# Pairing a minibinder with a strand of an archaeal ribonucleoprotein

An exposed β-strand edge poses a chemical problem: its backbone offers hydrogen bonds, but a partner must also accommodate the greasy, polar and charged side chains around it. Here the target is a ribonucleoprotein, or possibly one domain of it, from the TACK group of archaea, and the binder has 80 residues.

Target: MQNLKPFQIETGKKPMEELLKLIGSPVLVKLKNGMSYKGNLVKIDNYMNIYLQNAEEYDDNEKQIASYGDIIIRGNNILYVINPSLA

Starting binder: PRRLEDVIDQLKREAAERGATARVRRRETGSGKPFFTIEMEDPERGINITVIQDGPELTAEIMEEIRRLILDLYDELRNQ

Folding the sequences together gives this model.
């Protein structure tokens, strides 16, 4: 019943606490440049770097353009993270 | 302060010492915005790691952080 809302990195909030709730789940990570990545969220570090497994890359026209094994997305590049079941 | 190319060369050497290959590529989004991927591949062990870094610039300081991240994850995966 409780749906997870898209999380955005915002000043004055605790984005790490909200993001940790998604560990173990599939996520969509939207970057500030418009690219997005779908994969299984396995780790987040203290600098908000996000570690995904089995990631798929989508360009800013939402066209899938690559698949990866393991990826790390640098935290300062992230616009928001969502659980795709809420999209 | 280190030059960007020196940090990249160090990563390539450290990858080679592990039997892996590292590469840095400049890419563009569909609308033409630059970003970078830093890859480390070890096909014999089935390891393929990519770090995604938004542009427009890749500095030596950012690359140093990326180098630590990618090597740490590689070593973790190799020990599994």
């Amino acid at each position: 019943m409780q749906n997870l809302k898209p999380f955005q990195i915002e000043t004055g909030k605790k984005p790490m606490e909200e993001l940790l709730k998604l560990i173990g789940s599939p996520v969509l990570v939207k970057l500030k440049n418009g690219m997005s990545y779908k994969g299984n969220l396995v780790k987040i570090d203290n600098y908000m770097n996000i570690y995904l497994q089995n990631a798929e890359e989508y360009d800013d026209n939402e066209k899938q353009i690559a698949s990866y094994g393991d990826i790390i997305i640098r935290g300062n590049n992230i616009l928001y993270v969502i659980n795709p079941s809420l999209a | 302060p280190r030059r960007l190319e020196d940090v990249i060369d160090q990563l390539k050497r450290e990858a080679a010492e592990r039997g892996a290959t590292a590469r840095v590529r400049r890419r563009e989004t569909g609308s033409g915005k630059p970003f970078f991927t830093i890859e480390m591949e070890d096909p014999e062990r089935g390891i393929n790691i990519t770090v995604i870094q938004d542009g427009p610039e890749l500095t030596a300081e950012i690359m140093e952080e990326i180098r630590r991240l990618i090597l740490d994850l590689y070593d973790e995966l190799r020990n599994q």

The binder's third strand pairs with the backbone of target Asp70 and Ile72, flanked by contacts from its other strands, a loop and its second helix. All structures and binding changes here are computed, and none is measured. Each candidate is made from, and compared with, the best design so far. Mutations are always in the binder.

## The pairing strand

What does Thr50Phe do, where the threonine packs against target Tyr68 and pairs with Asp70 and Ile72?

Prediction: Binding is greatly reduced. Phenylalanine keeps those contacts and adds target Ile71, so the contacts alone do not explain the loss. The ring may be too bulky, or a β-branched residue may support the strand better.

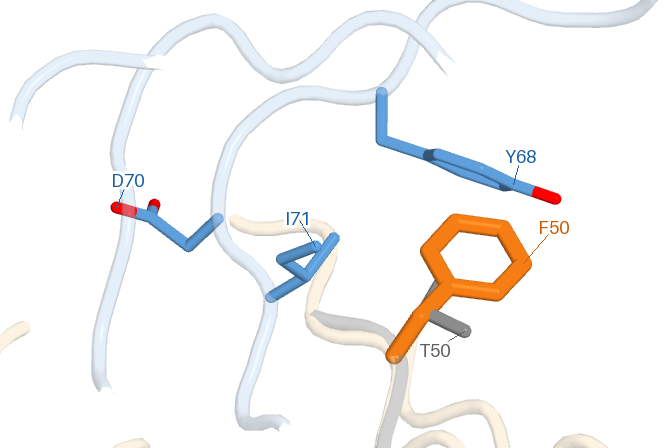
Thr50Phe beside target Tyr68, Asp70 and Ile71, with the old side chain gray, the new one orange and target residues blue. Here and below, any dashes link polar atoms that lie close in one sampled model; only those that persist from model to model count as bonds in the text.

How does Ile52Met fare, given that the isoleucine pairs with target Ile72 and rests on Tyr37 and Ile73?

Prediction: There is a large reduction in binding. Methionine keeps the pairing and Tyr37, trades Ile73 for target Leu31, and adds a backbone hydrogen bond to Asn77, while binder Thr50 gains Ile71. A flexible chain probably fills this hydrophobic patch less snugly than a branched one.

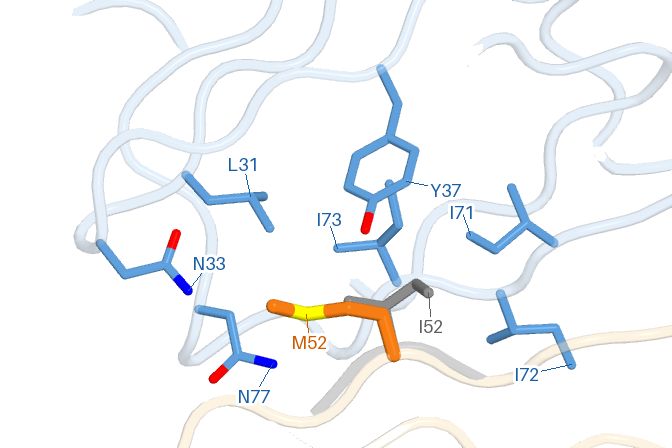
Ile52Met among target Leu31, Tyr37, Ile73 and Asn77.

Binder Asp54 packs against and hydrogen-bonds to target Asn33 and Asn77. What follows from Asp54Glu?

Prediction: Binding is essentially unchanged. The longer acid loses the bond to Asn33 but keeps both packing contacts and the backbone bond to Asn77, suggesting that the lost bond contributes little.

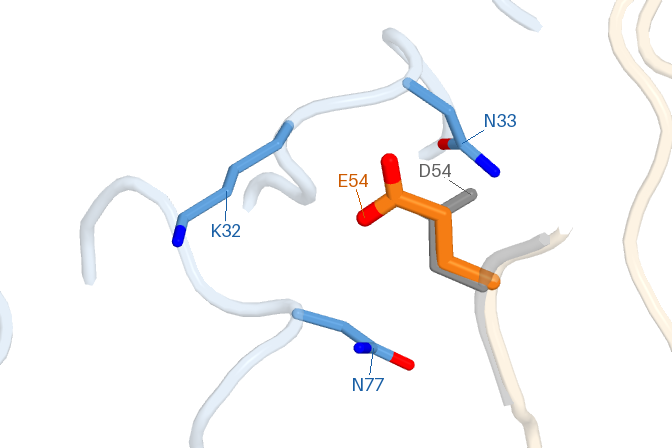
Asp54Glu near target Asn33 and Asn77.

What about Gln53Tyr, at a glutamine that hydrogen-bonds to target Arg74?

Prediction: Binding is reduced. Tyrosine packs against the arginine without that bond, and binder Val51 loses its Arg74 contact, although Asp54 gains a bond to the target's Asn33 backbone. The arginine seems better served by a slim polar partner.

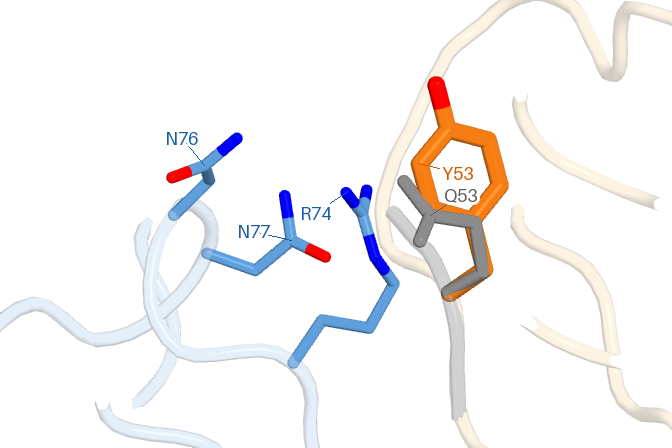
Gln53Tyr beside target Arg74.

How does Asp54Asn, which removes the charge lying against target Asn33 and Asn77, affect the interface?

Prediction: It leaves binding about the same. Asparagine still packs on both and bonds to Asn33, but the backbone bond to Asn77 goes. Neither that bond nor the charge appears essential.

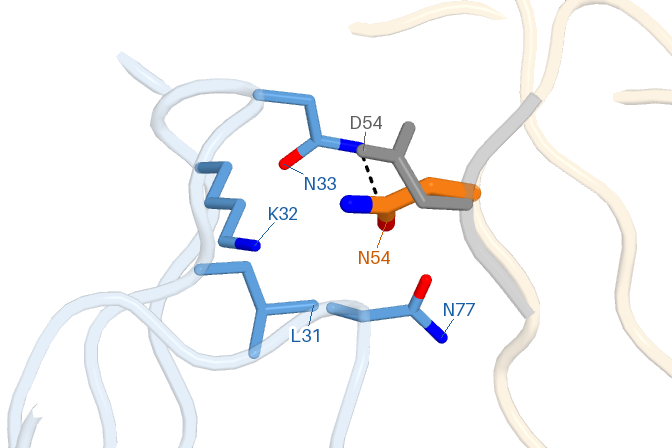
Asp54Asn with target Asn33 and Asn77.

Binder Ile49 only grazes target Asp70. What comes of Ile49Val?

Prediction: Binding is improved, and this candidate becomes the best design so far. Valine also just grazes Asp70, but binder Leu77 now packs against that residue. The benefit may be indirect, with a smaller side chain letting the helix settle closer.

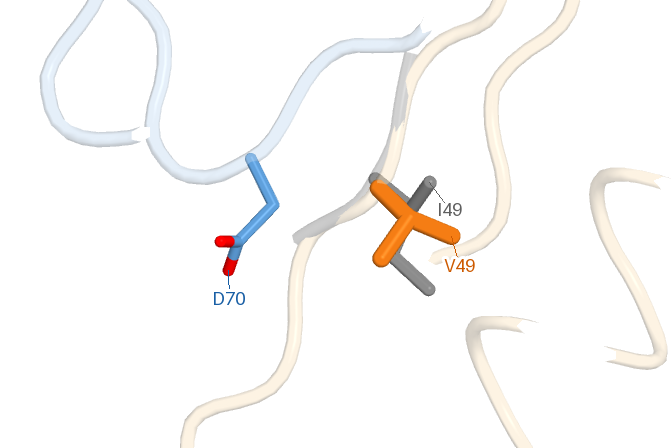
Ile49Val near target Asp70.

## The second strand and the second helix

What happens with Phe35Pro, in the binder's second strand, where the ring lies on target Met35?

Prediction: The mutation reduces binding. Proline merely brushes target Asn33, and binder Thr29 loses its contacts with Asn33, Met35 and Asp60. Proline lacks a backbone NH and constrains the chain, so it probably distorts this part of the sheet.

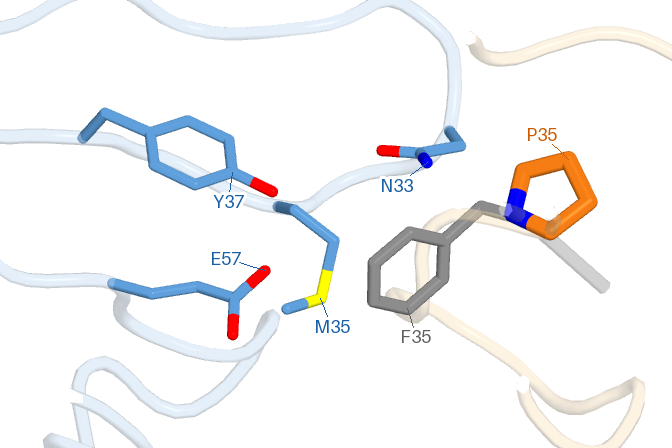
Phe35Pro near target Asn33 and Met35.

In the helix, binder Leu73 packs against target Tyr51 and Ile72. What is the effect of Leu73Tyr?

Prediction: Binding is improved, and the mutation is carried forward with Ile49Val. Tyrosine keeps both contacts and reaches target Asp70, while binder Val49 now packs on Ile72. The broad ring likely covers this face of the target's sheet more fully.

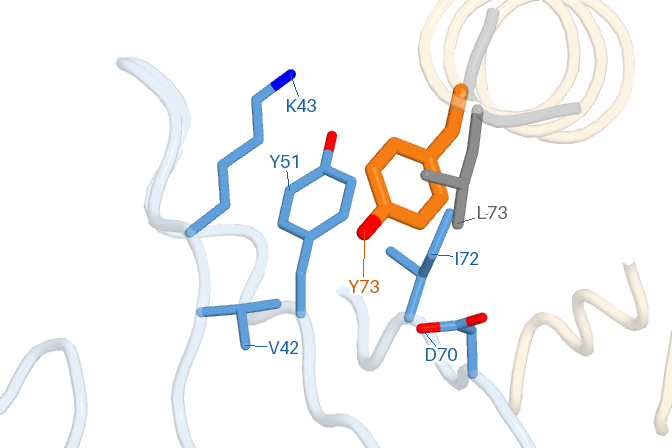
Leu73Tyr against target Tyr51, Asp70 and Ile72.

Binder Lys33, in the second strand, leans on target Asn33. How does Lys33Asn compare?

Prediction: Binding is effectively unchanged. The shorter residue hardly reaches Asn33, and binder Leu69 shifts from target Ile72 to Arg74. The lysine's contact looks dispensable.

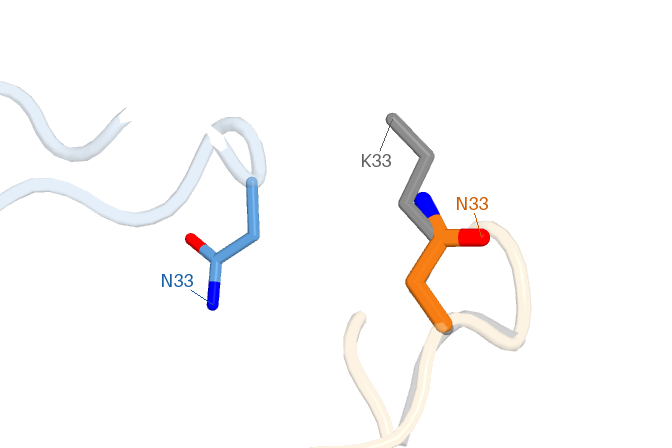
Lys33Asn opposite target Asn33.

What does Tyr73Asp do where the ring covers target Tyr51, Asp70 and Ile72?

Prediction: Reduced binding follows. Aspartate still touches Tyr51 and Ile72 but no longer Asp70. A small charged group is probably a poor cover for two largely hydrophobic side chains, especially with another acid nearby.

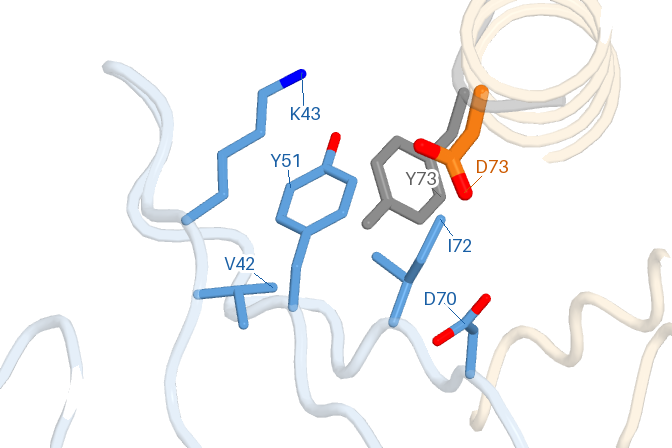
Tyr73Asp with target Tyr51, Asp70 and Ile72.

## The loop and the sheet's flanks

Binder Ser31, in a loop, hydrogen-bonds to target Asp60 through both backbone and side chain. What results from Ser31Asp?

Prediction: Binding stays about the same, even though both bonds vanish and two negative charges sit close together. The contacts do not account for this tolerance, though water around a loop could soften the repulsion.

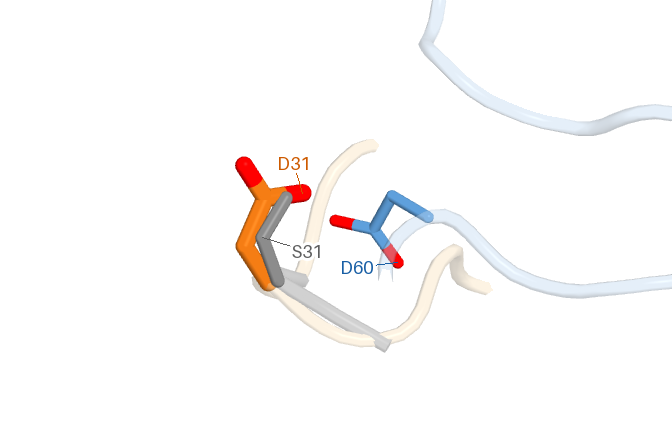
Ser31Asp beside target Asp60.

How does Lys33Tyr fare, putting a ring where the lysine meets target Asn33?

Prediction: Binding is essentially unchanged. Tyrosine makes no lasting contact with the target, further evidence that this position adds little.

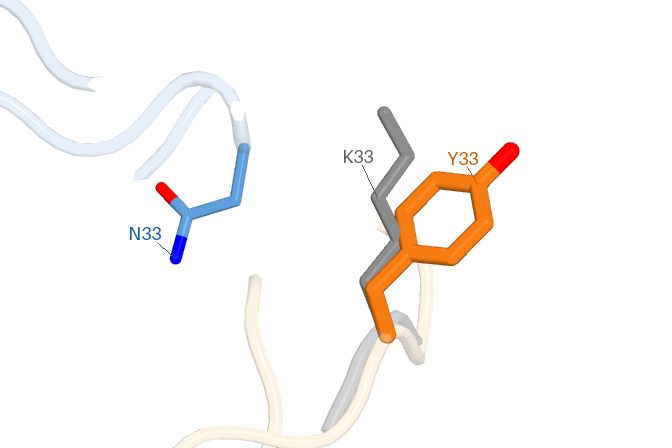
Lys33Tyr near target Asn33.

And Ser31Ala, which removes the hydroxyl that bonds to target Asp60?

Prediction: There is no appreciable change in binding. The backbone bond survives, and the hydroxyl's bond may be worth little because water can replace it.

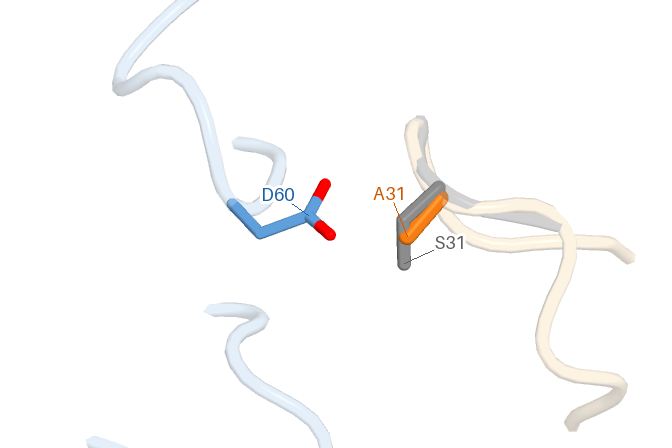
Ser31Ala next to target Asp60.

What does Lys33Leu make of the lysine's contact with target Asn33?

Prediction: Once more, binding is about the same. Leucine preserves the contact, and binder Ile52 picks up target Ile71. Charged, polar, aromatic and aliphatic residues all seem acceptable here.

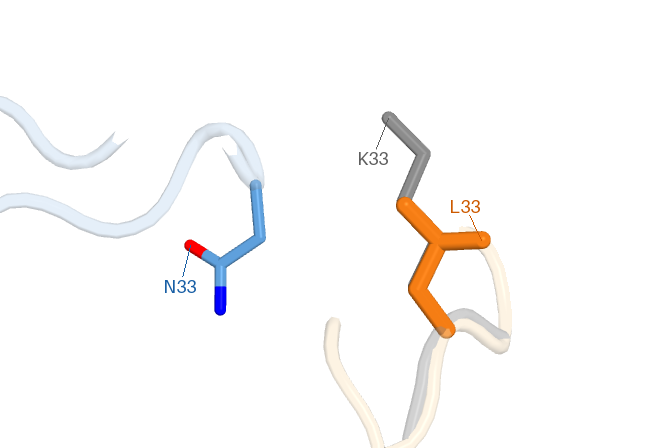
Lys33Leu against target Asn33.

What happens when Tyr73Met replaces the helix's ring over target Tyr51, Asp70 and Ile72?

Prediction: Binding is sharply reduced. Methionine retains Tyr51 and Ile72 but loses Asp70, and binder Leu69 moves from Ile72 to Arg74. With leucine also trailing tyrosine, hydrophobicity alone seems insufficient. The contacts do not show why methionine costs more than aspartate, since the same Leu69 shift is harmless with Lys33Asn.

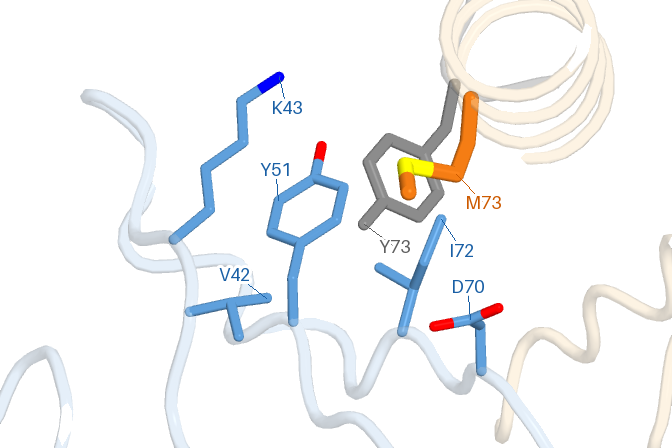
Tyr73Met facing target Tyr51, Asp70 and Ile72.

How does Phe35Ile alter matters where the phenylalanine rests on target Met35?

Prediction: Binding is about unchanged. Isoleucine only skims target Asn33, Met35 and Tyr37; binder Ile52 gains Ile71, and Asp54 loses its bond to Asn33. This suggests that proline's penalty comes from its backbone more than from the missing ring.

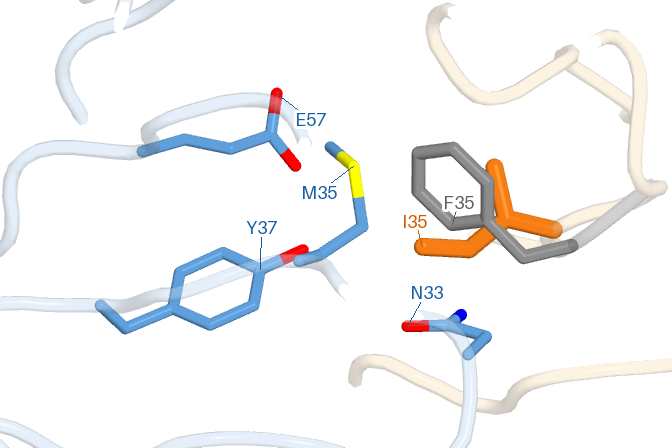
Phe35Ile near target Asn33, Met35 and Tyr37.

Binder Ile66, in the helix, lies only lightly against target Arg74 in the best design so far. What does Ile66Val bring?

Prediction: No real change in binding appears. Valine's contact is similarly faint, while binder Ile52 gains target Ile71 and Leu69 loses Ile72. The missing carbon apparently does little at the interface.

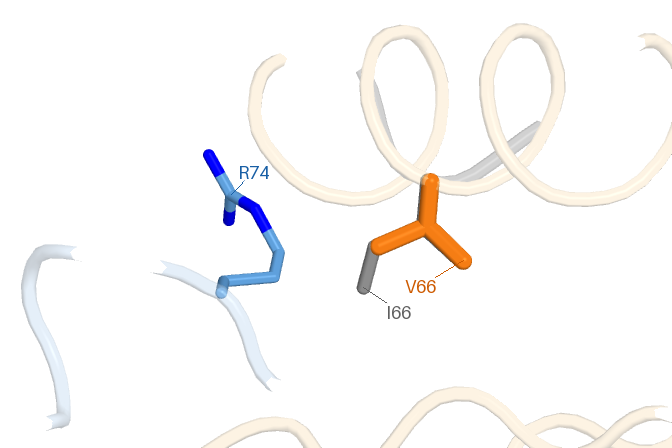
Ile66Val near target Arg74.

What is the effect of Ser31Met on the serine's hydrogen bonds to target Asp60?

Prediction: Binding remains much the same. Methionine keeps the backbone bond and packs against Asp60 in place of the hydroxyl's bond. Like aspartate and alanine, it points to a permissive position.

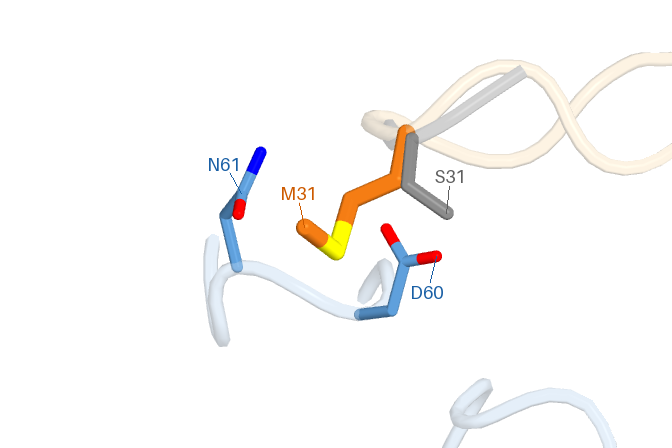
Ser31Met beside target Asp60 and Asn61.

## What this target wants from a binder

The best design overall is Ile49Val/Leu73Tyr, whose predicted binding is greatly improved over the start. Its interface is modelled with confidence and also shows a salt bridge from binder Glu76 to target Lys43.

Final binder: PRRLEDVIDQLKREAAERGATARVRRRETGSGKPFFTIEMEDPERGINVTVIQDGPELTAEIMEEIRRLILDYYDELRNQ

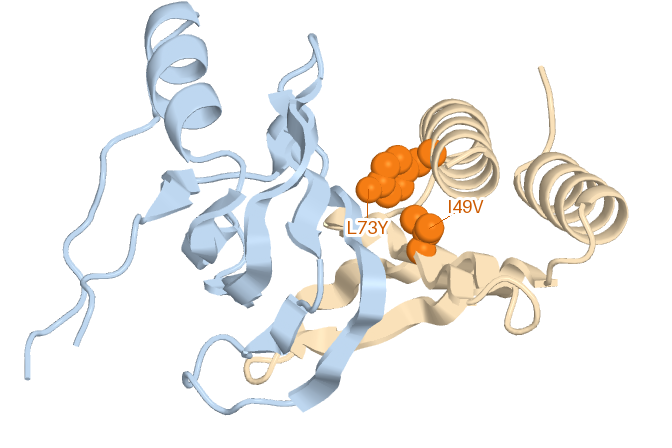
The final complex, with the target pale blue, the binder pale orange and the side chains that differ from the start as orange spheres.

The predictions favor a strand paired with target Asp70 and Ile72 and carrying compact, β-branched side chains: valine at binder position 49, threonine at 50 beside target Tyr68, and isoleucine at 52 against Tyr37 and Ile73. They also favor glutamine at binder position 53, hydrogen-bonded to target Arg74, and tyrosine at 73, spanning target Tyr51, Asp70 and Ile72.

Binder positions 31, 33, 54 and 66 tolerate every replacement tried, and 35 accepts isoleucine. The predictions argue against phenylalanine at 50, methionine at 52, tyrosine at 53, proline at 35, and methionine or aspartate at 73. At this site, a side chain's shape appears to matter more than simply adding contacts.